Our target was a VOC domain-containing protein from Actinomycetota, with this sequence: MELRYLYVGSPDVGRAVAAWLRVPGAKARWRFRHFGADVAAIDVGSAPVVLLADHRPPGSILPIYAVDDLDSSLETLEEAGWSRDVGPMGTPEGLACVVRHDDGGTIALLKVERPNAMDSAYADGANAHAVRLAAAP

The starting design was a 92-residue minibinder: SKEKAEEFLEAFIKFTAESLDIDEEEAKEIIKEVFSSNDSFEEKQKKLYKLLSKKIKKNSKDEEDEKEKLEKLERILNNDLAKLLLLILFAS

The predicted pose of the binder on its target:
């Protein structure tokens, strides 16, 4: 399994994006403000991509791991004492599940089938809820 | 939390109903039925297109109105559904 995303609780996504864009090599991939949530993706030059979201507890970090096979990864983790919290469910990138262990914390597993789904939604010029970001320097 | 996920889904239902000029309770029934399964994103898109396009065709005044609403439906399913699923998965 490979660390793909960090989902970070950020009460002011705009300020968090600005702070990240000062880091050399960081660039914004997408951002939306819709359904009462503000979420942005920051590519820092390597995995993981940082997701900044105002609907999560401030300062929280949820690691999201890409896996080759969701069912076998869930079986392995469940044998190790992890339990399912949310899902499995379909997401734009693929099937995902949030899993929890009392001592190990909370992570998400993602079987990536469409790695560019959110980028494609962002690129749609008719998307009124995309927050258009300045071009990266 | 489960409450936050339900808030996101309700917001999506209202947005979709308003965008497509469909009765909100009818849109709610369709959307909740599709979300009751572990369907992939593509399967959810297909089911929603099939069911919501029927309502659009029934409610539309003419071919131009129908075409406009079908284009809005495609945008919703390609863009807004993606956002919703991300938010629901990580609702806290």

Let's look at the site. The target's strands offered a largely hydrophobic surface, including Tyr7, Trp30, Phe32, Leu62, Ile64 and Met89. Its loops added Phe35 and Pro92, along with the charged Arg56, Arg114 and Asp124. The binder laid its fourth helix across this surface, while its first helix gathered around target Phe35.

We judged binding from predicted structures, so every contact and outcome here was computed rather than measured. At each step a script changed the parent sequence, meaning the best design up to that point.

## Step 1: Position 83

We began with isoleucine in place of Lys83, on the binder's fourth helix. The lysine lay against target Phe32 and hydrogen-bonded to Asn127. In the prediction, this variant behaved as an improved binder, and it became the parent sequence.

Isoleucine gave up the hydrogen bond, kept target Phe32 and added His34, while binder Leu84 reached target Phe35. A branched hydrocarbon probably suited these aromatic neighbours better than a charged side chain did.

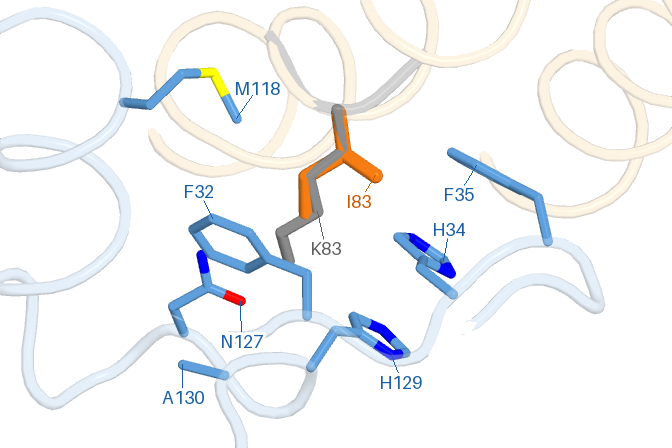
Isoleucine (orange) in place of Lys83 (gray), with target residues in blue, including Phe32, His34, Phe35 and Asn127. Throughout, dashed lines are the polar contacts of just the one model drawn; the text goes by what most predictions agree on, which may be fewer bonds.

## Step 2: Positions 82 and 86

Next came phenylalanine in place of both Ala82 and Leu86, fourth-helix residues that touched target Pro92 and Trp30, respectively. With these changes, the binder was expected to bind far less tightly, and we dropped them.

Phe82 added target Met118 and Ala121, and Phe86 added Tyr7 and Leu51, but binder Phe15 lost its contacts. The extra bulk may have levered the first helix away, though neither ring was tested alone.

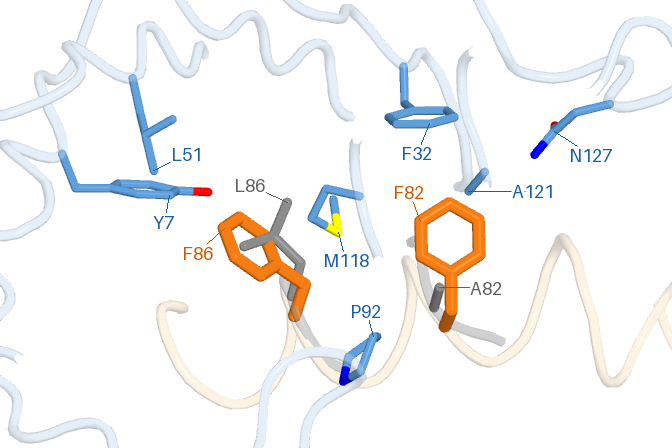
Phenylalanines in place of Ala82 and Leu86, near target Tyr7, Leu51, Pro92, Met118 and Ala121.

## Step 3: Position 42

On the third helix we tried aspartate in place of Glu42, which rested against target Arg114 and formed a salt bridge with it. Predicted affinity hardly moved, so glutamate stayed.

Aspartate lost the packing but preserved the salt bridge, suggesting that either acid could reach the arginine.

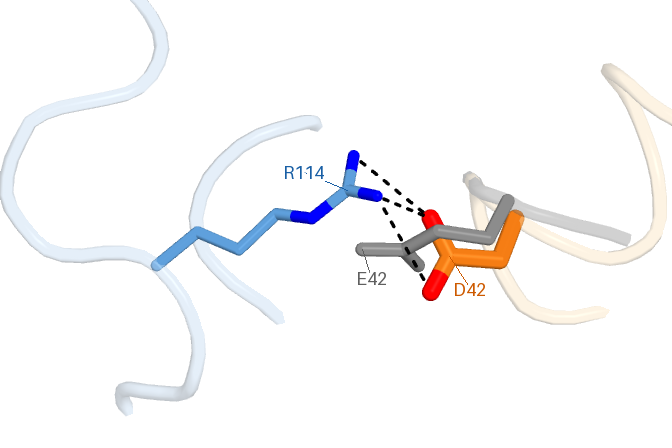
Aspartate in place of Glu42, beside target Arg114.

## Step 4: Positions 44 and 90

Here we had arginine in place of Lys44 and tyrosine in place of Phe90. The lysine grazed target Gly90, while the phenylalanine, ending the fourth helix, sat among target Tyr7, Leu62 and Ile64. Computed affinity stood about level with that of the parent sequence, which we kept.

Tyrosine held the same neighbours and added target Val98, and arginine remained peripheral. The pocket seemed to accept either aromatic ring.

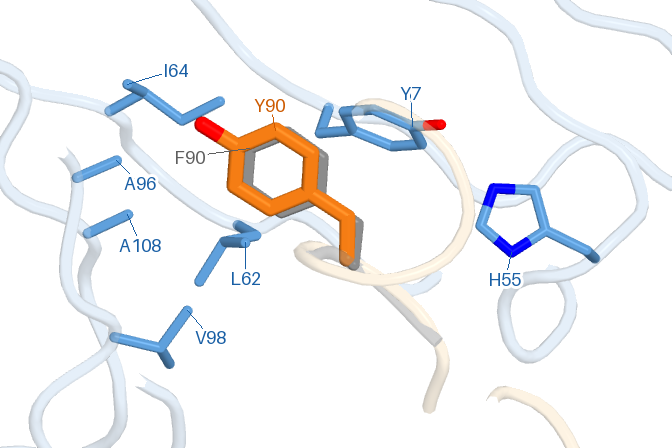
Tyrosine in place of Phe90, among target Tyr7, Leu62, Ile64 and Val98.

## Step 5: Position 8

The first helix received threonine in place of Phe8, whose ring touched target Phe35, Ala37 and His55. Relative to the parent sequence, modelled binding deteriorated, and the change was discarded.

Threonine reached only target Phe35, and binder Ala11 lost contact with that residue. A small polar side chain probably could not cover the patch the ring had filled.

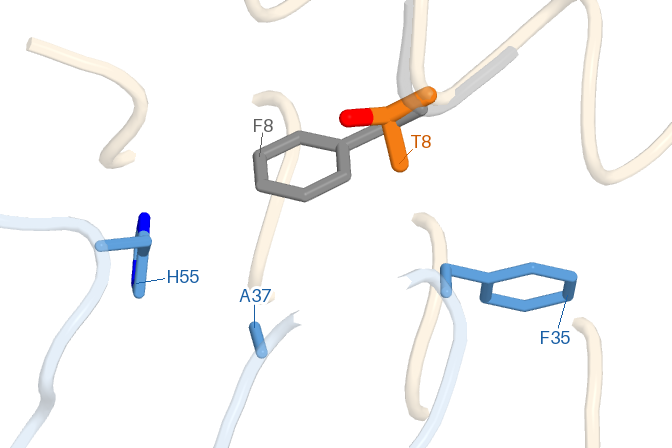
Threonine in place of Phe8, with target Phe35, Ala37 and His55.

## Step 6: Position 85

Back on the fourth helix, we tried alanine in place of Leu85, which lay across target Met89, Thr91 and Pro92. The variant behaved as a compromised binder in the prediction, so leucine stayed.

Alanine only skimmed that stretch, its methyl group apparently too short to bury the same surface.

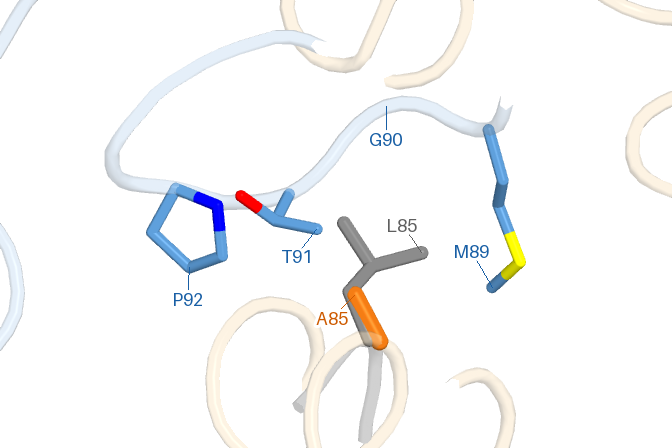
Alanine in place of Leu85, facing target Met89, Gly90, Thr91 and Pro92.

## Step 7: Positions 87 and 89

This step put methionine in place of Leu87 and lysine in place of Leu89. The first leucine touched target Phe35, Ala37 and His55, and the second touched target Met89, Ala96 and Val98. The binder was expected to bind much less tightly, and neither change survived.

The binder could not be placed reliably, so there were no new contacts to read. Burying lysine's charge among hydrophobic residues was a plausible cause, although methionine may have contributed.

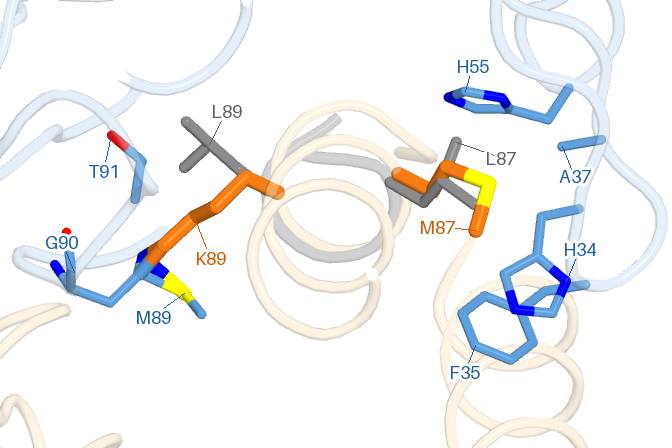
Methionine in place of Leu87 and lysine in place of Leu89, with target Phe35, Ala37, His55 and Met89.

## Step 8: Positions 82 and 91

Then came glycine in place of Ala82, which touched target Pro92, and proline in place of Ala91, a tail residue that brushed target His55 and Arg56. Predicted affinity moved downward, and both alanines stayed.

Glycine scarcely reached target Pro92, and the new proline remained marginal. Glycine may have loosened the helix, or proline may have constrained the tail; this step could not separate them.

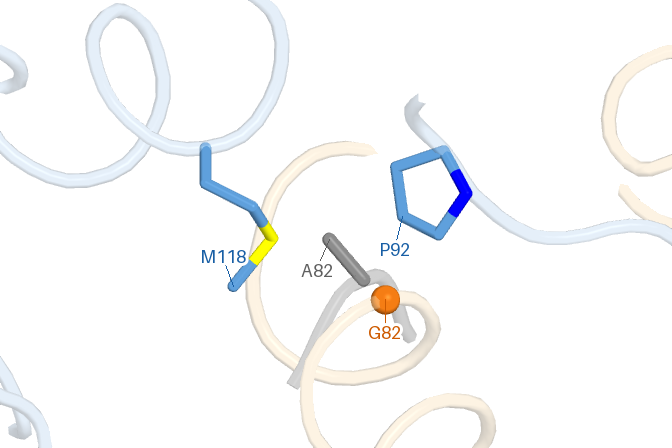
Glycine in place of Ala82, near target Pro92 and Met118.

## Step 9: Positions 87 and 89

We returned to the leucines facing target Phe35 and Met89, with histidine in place of Leu87 and valine in place of Leu89. Computed affinity stood below that of the parent sequence, so we set the pair aside.

Histidine hydrogen-bonded to the backbone of target His34 but lost His55, while valine gained target Thr91 but lost Ala96 and Val98. The new bond probably did not repay the lost packing. Together with step 7, this suggested that at least one leucine was hard to replace.

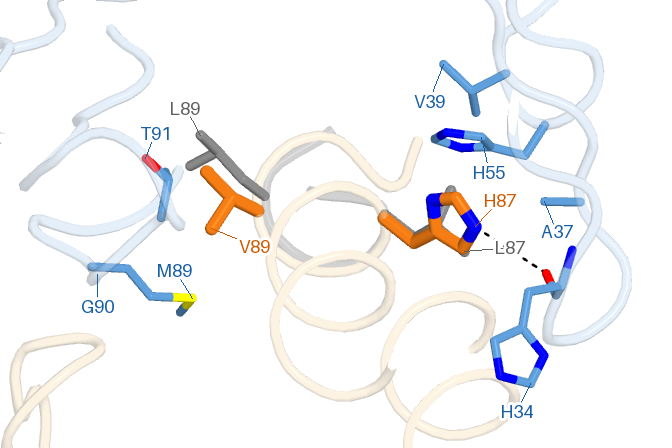
Histidine in place of Leu87 and valine in place of Leu89, with target His34, Val39, His55, Met89 and Thr91.

## Step 10: Position 79

Now consider serine in place of Asn79, a fourth-helix residue that touched target Ala121 and Asn127 and hydrogen-bonded to Asp124. Modelled binding persisted essentially unchanged, and the parent sequence remained.

Serine bonded to target Asn127 instead. This polar edge apparently let a compact side chain trade one partner for another.

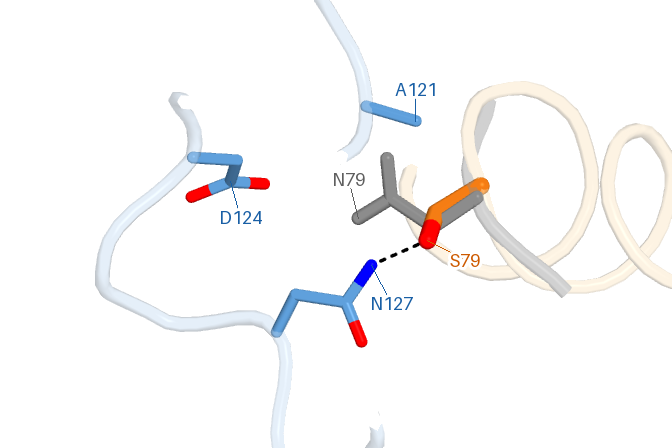
Serine in place of Asn79, near target Ala121, Asp124 and Asn127.

## Step 11: Positions 12 and 92

We tried glutamate in place of Phe12, which met target Phe35 from the first helix, and methionine in place of Ser92, the terminal residue, which had a backbone hydrogen bond with target Arg56. The variant behaved as a severely compromised binder in the prediction and was discarded.

No trustworthy arrangement of the complex emerged. Exchanging an aromatic contact for a charge beside target Phe35 seemed the likelier problem, but it was not isolated.

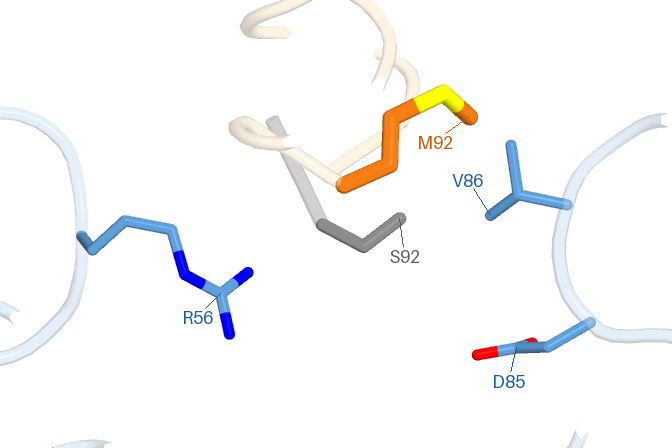
Methionine in place of Ser92, with target Arg56, Asp85 and Val86.

## Step 12: Position 45

The third helix received histidine in place of Gln45, which had no consistent contact with the target. The binder was expected to bind less tightly, so glutamine stayed.

Histidine found no lasting partner either, but nearby binder Phe41 lost target Thr91 and Pro92. The effect may have been indirect, through the positioning of that ring.

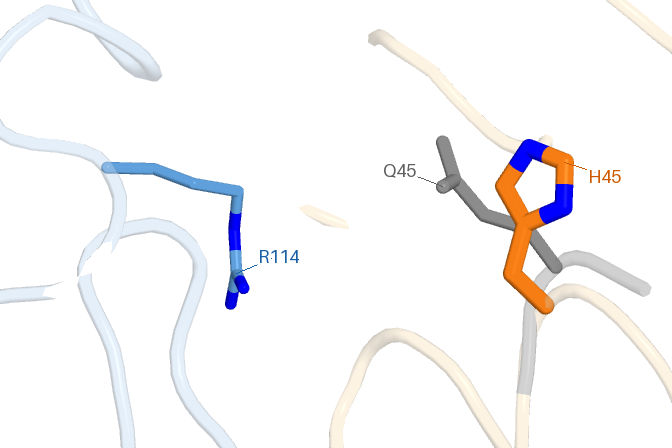
Histidine in place of Gln45, with target Arg114.

## Step 13: Position 75

On the fourth helix came tyrosine in place of Arg75, which lightly touched target Asp124 and Ala126. Predicted affinity moved downward, and we kept arginine.

Tyrosine lay against target Ala126 and Asn127 and hydrogen-bonded to their backbone, while binder Asn79 lost target Asp124. Serine had given up that partner harmlessly in step 10, so the contacts did not fully explain the decline.

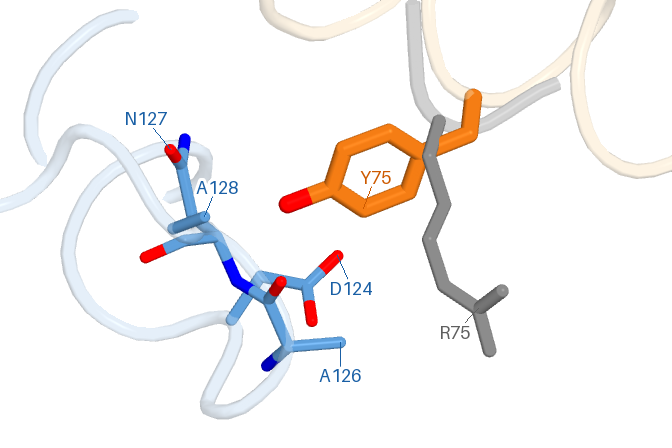
Tyrosine in place of Arg75, beside target Asp124, Ala126 and Asn127.

## Step 14: Positions 12 and 38

Glutamate in place of Phe12 returned, now with lysine in place of Asn38. The phenylalanine touched target Phe35, and the asparagine, in a loop, skimmed the target around Pro88 and Met89. Computed affinity stood far below that of the parent sequence, and both changes were dropped.

Again the complex was too uncertain to interpret. The shared glutamate pointed to a need for Phe12, though it was never changed alone.

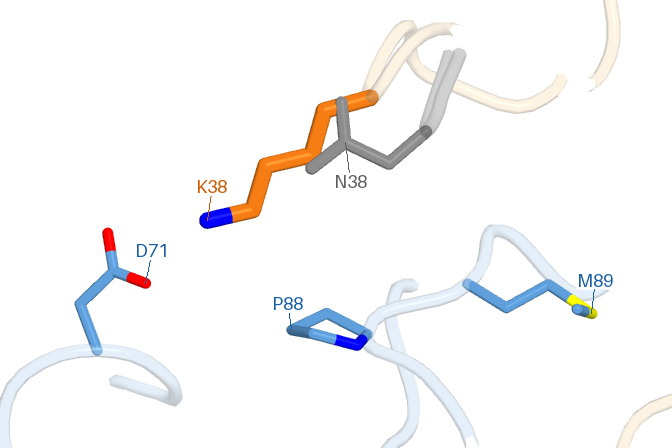
Lysine in place of Asn38, with target Asp71, Pro88 and Met89.

## Step 15: Positions 44 and 92

Next we had methionine in place of Lys44, which grazed target Gly90, and aspartate in place of Ser92, with its backbone hydrogen bond to target Arg56. Modelled binding improved, and both changes joined Ile83 in the parent sequence.

Aspartate settled against target Arg56 and Pro57 and formed a salt bridge with the arginine, while methionine made no stable contact. Charge pairing was the likely benefit, but we could not credit either change alone.

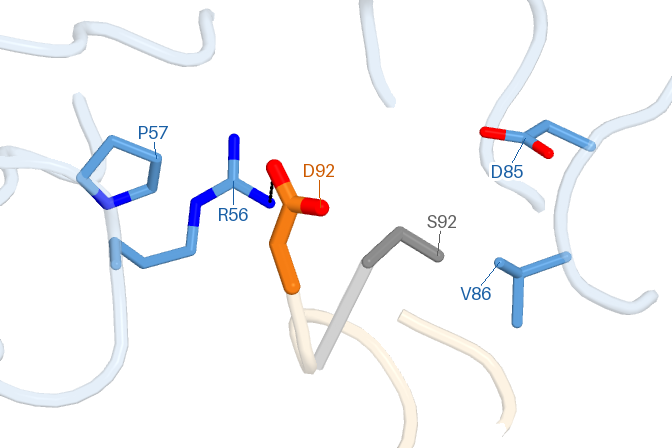
Aspartate in place of Ser92, beside target Arg56 and Pro57.

## Step 16: Positions 32 and 79

We then tried glutamate in place of Lys32, a second-helix residue without a regular target partner, and tyrosine in place of Asn79, which bonded to target Asp124 and touched Asn127. The variant behaved as a weaker binder in the prediction and was set aside.

Glutamate stayed out of contact. Tyrosine preserved the asparagine's partners and added target Ala121, while binder Phe90 lost target Ala108. These contacts offered no clear explanation.

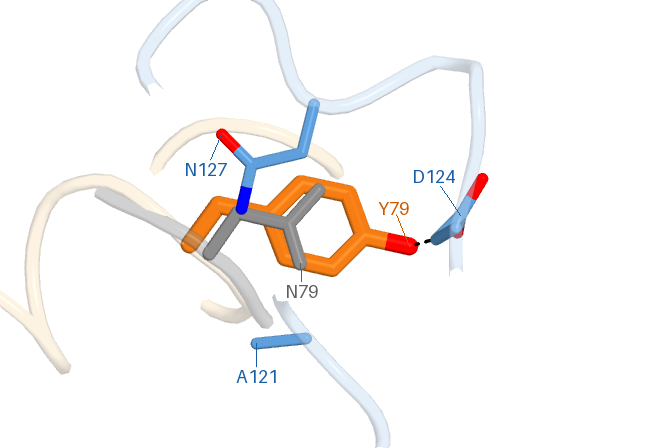
Tyrosine in place of Asn79, near target Ala121, Asp124 and Asn127.

## Step 17: Positions 40 and 59

This step put threonine in place of Ser40, a loop residue brushing target Gly90 and Leu95, and serine in place of Asn59, which had no persistent target contact. The binder was expected to bind about as tightly, and neither change was kept.

Threonine rested against target Leu95, presumably through its extra methyl group, and serine found no partner. The added contact seemed to matter little.

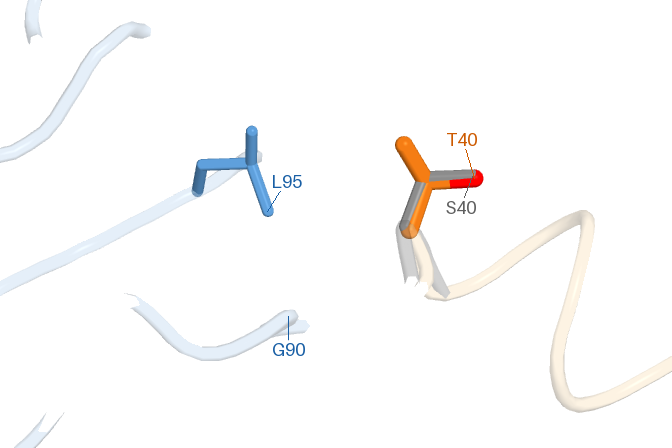
Threonine in place of Ser40, beside target Gly90 and Leu95.

## Step 18: Positions 40 and 79

Threonine in place of Ser40, near target Leu95, was now paired with tyrosine in place of Asn79, the partner of target Asp124. Predicted affinity moved downward, leaving the parent sequence as it was.

Both side chains repeated their earlier contacts. Since threonine had been tolerated in step 17 and tyrosine appeared in both declines, tyrosine was the likely cause. Perhaps its ring was too bulky for an edge that accepted asparagine and serine.

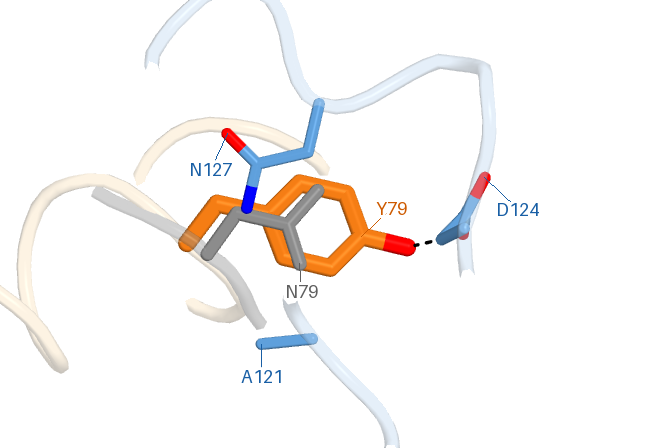
Tyrosine in place of Asn79, with target Ala121, Asp124 and Asn127.

## Step 19: Position 25

On the second helix we tried lysine in place of Glu25, which had no sustained contact with the target. Computed affinity stood roughly level with that of the parent sequence, so glutamate stayed.

Lysine did not engage the target either, and the charge reversal was probably too remote to matter.

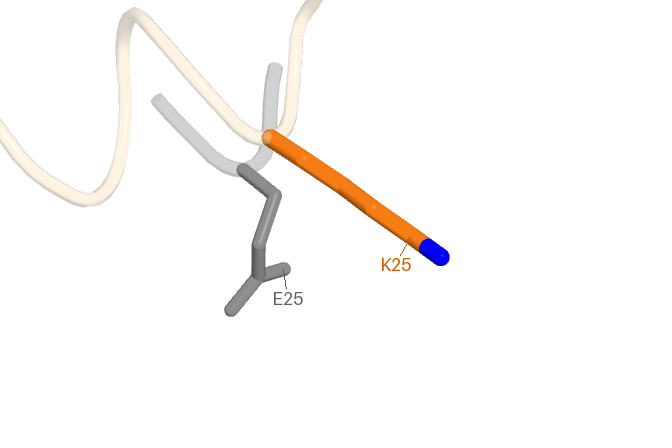
Lysine in place of Glu25, with no target residue close enough to show.

## What the predictions favored

The best design came from step 15, carrying isoleucine in place of Lys83, methionine in place of Lys44 and aspartate in place of Ser92. Its interface was modelled with confidence, and it was predicted to bind better than the starting design.

Here is its sequence: SKEKAEEFLEAFIKFTAESLDIDEEEAKEIIKEVFSSNDSFEEMQKKLYKLLSKKIKKNSKDEEDEKEKLEKLERILNNDLAILLLLILFAD

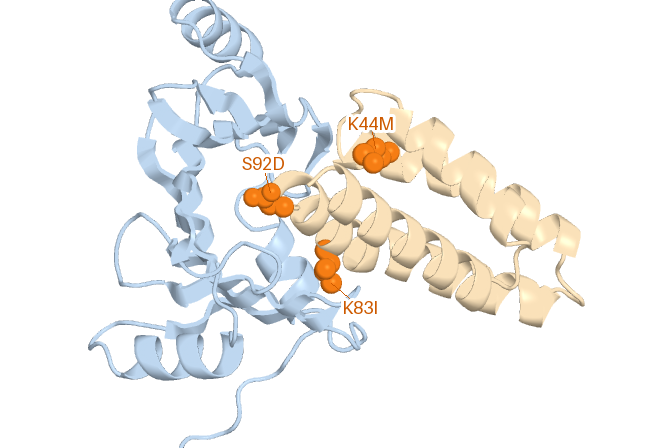
The final complex, with the target pale blue, the binder pale orange, and binder Met44, Ile83 and Asp92 as orange spheres.

So what did this target want? The predictions favored a closely fitted hydrophobic fourth helix: Ile83 against target Phe32 and His34, leucines at binder positions 85, 86, 87 and 89, and an aromatic ring at 90. They also favored phenylalanines at binder positions 8 and 12, covering the target's Phe35 region. The evidence was most direct for positions 8, 83 and 85, each changed alone.

Around that core, the favored design had acids at binder positions 42 and 92, facing target Arg114 and Arg56, a compact polar residue at 79, and alanine at 82. The predictions argued against shortening the hydrophobic anchors or giving them a charge, crowding 82 and 86 together with rings, and placing histidine at 45. They also disfavored tyrosine at 75 or 79, where new contacts came with weaker predicted binding.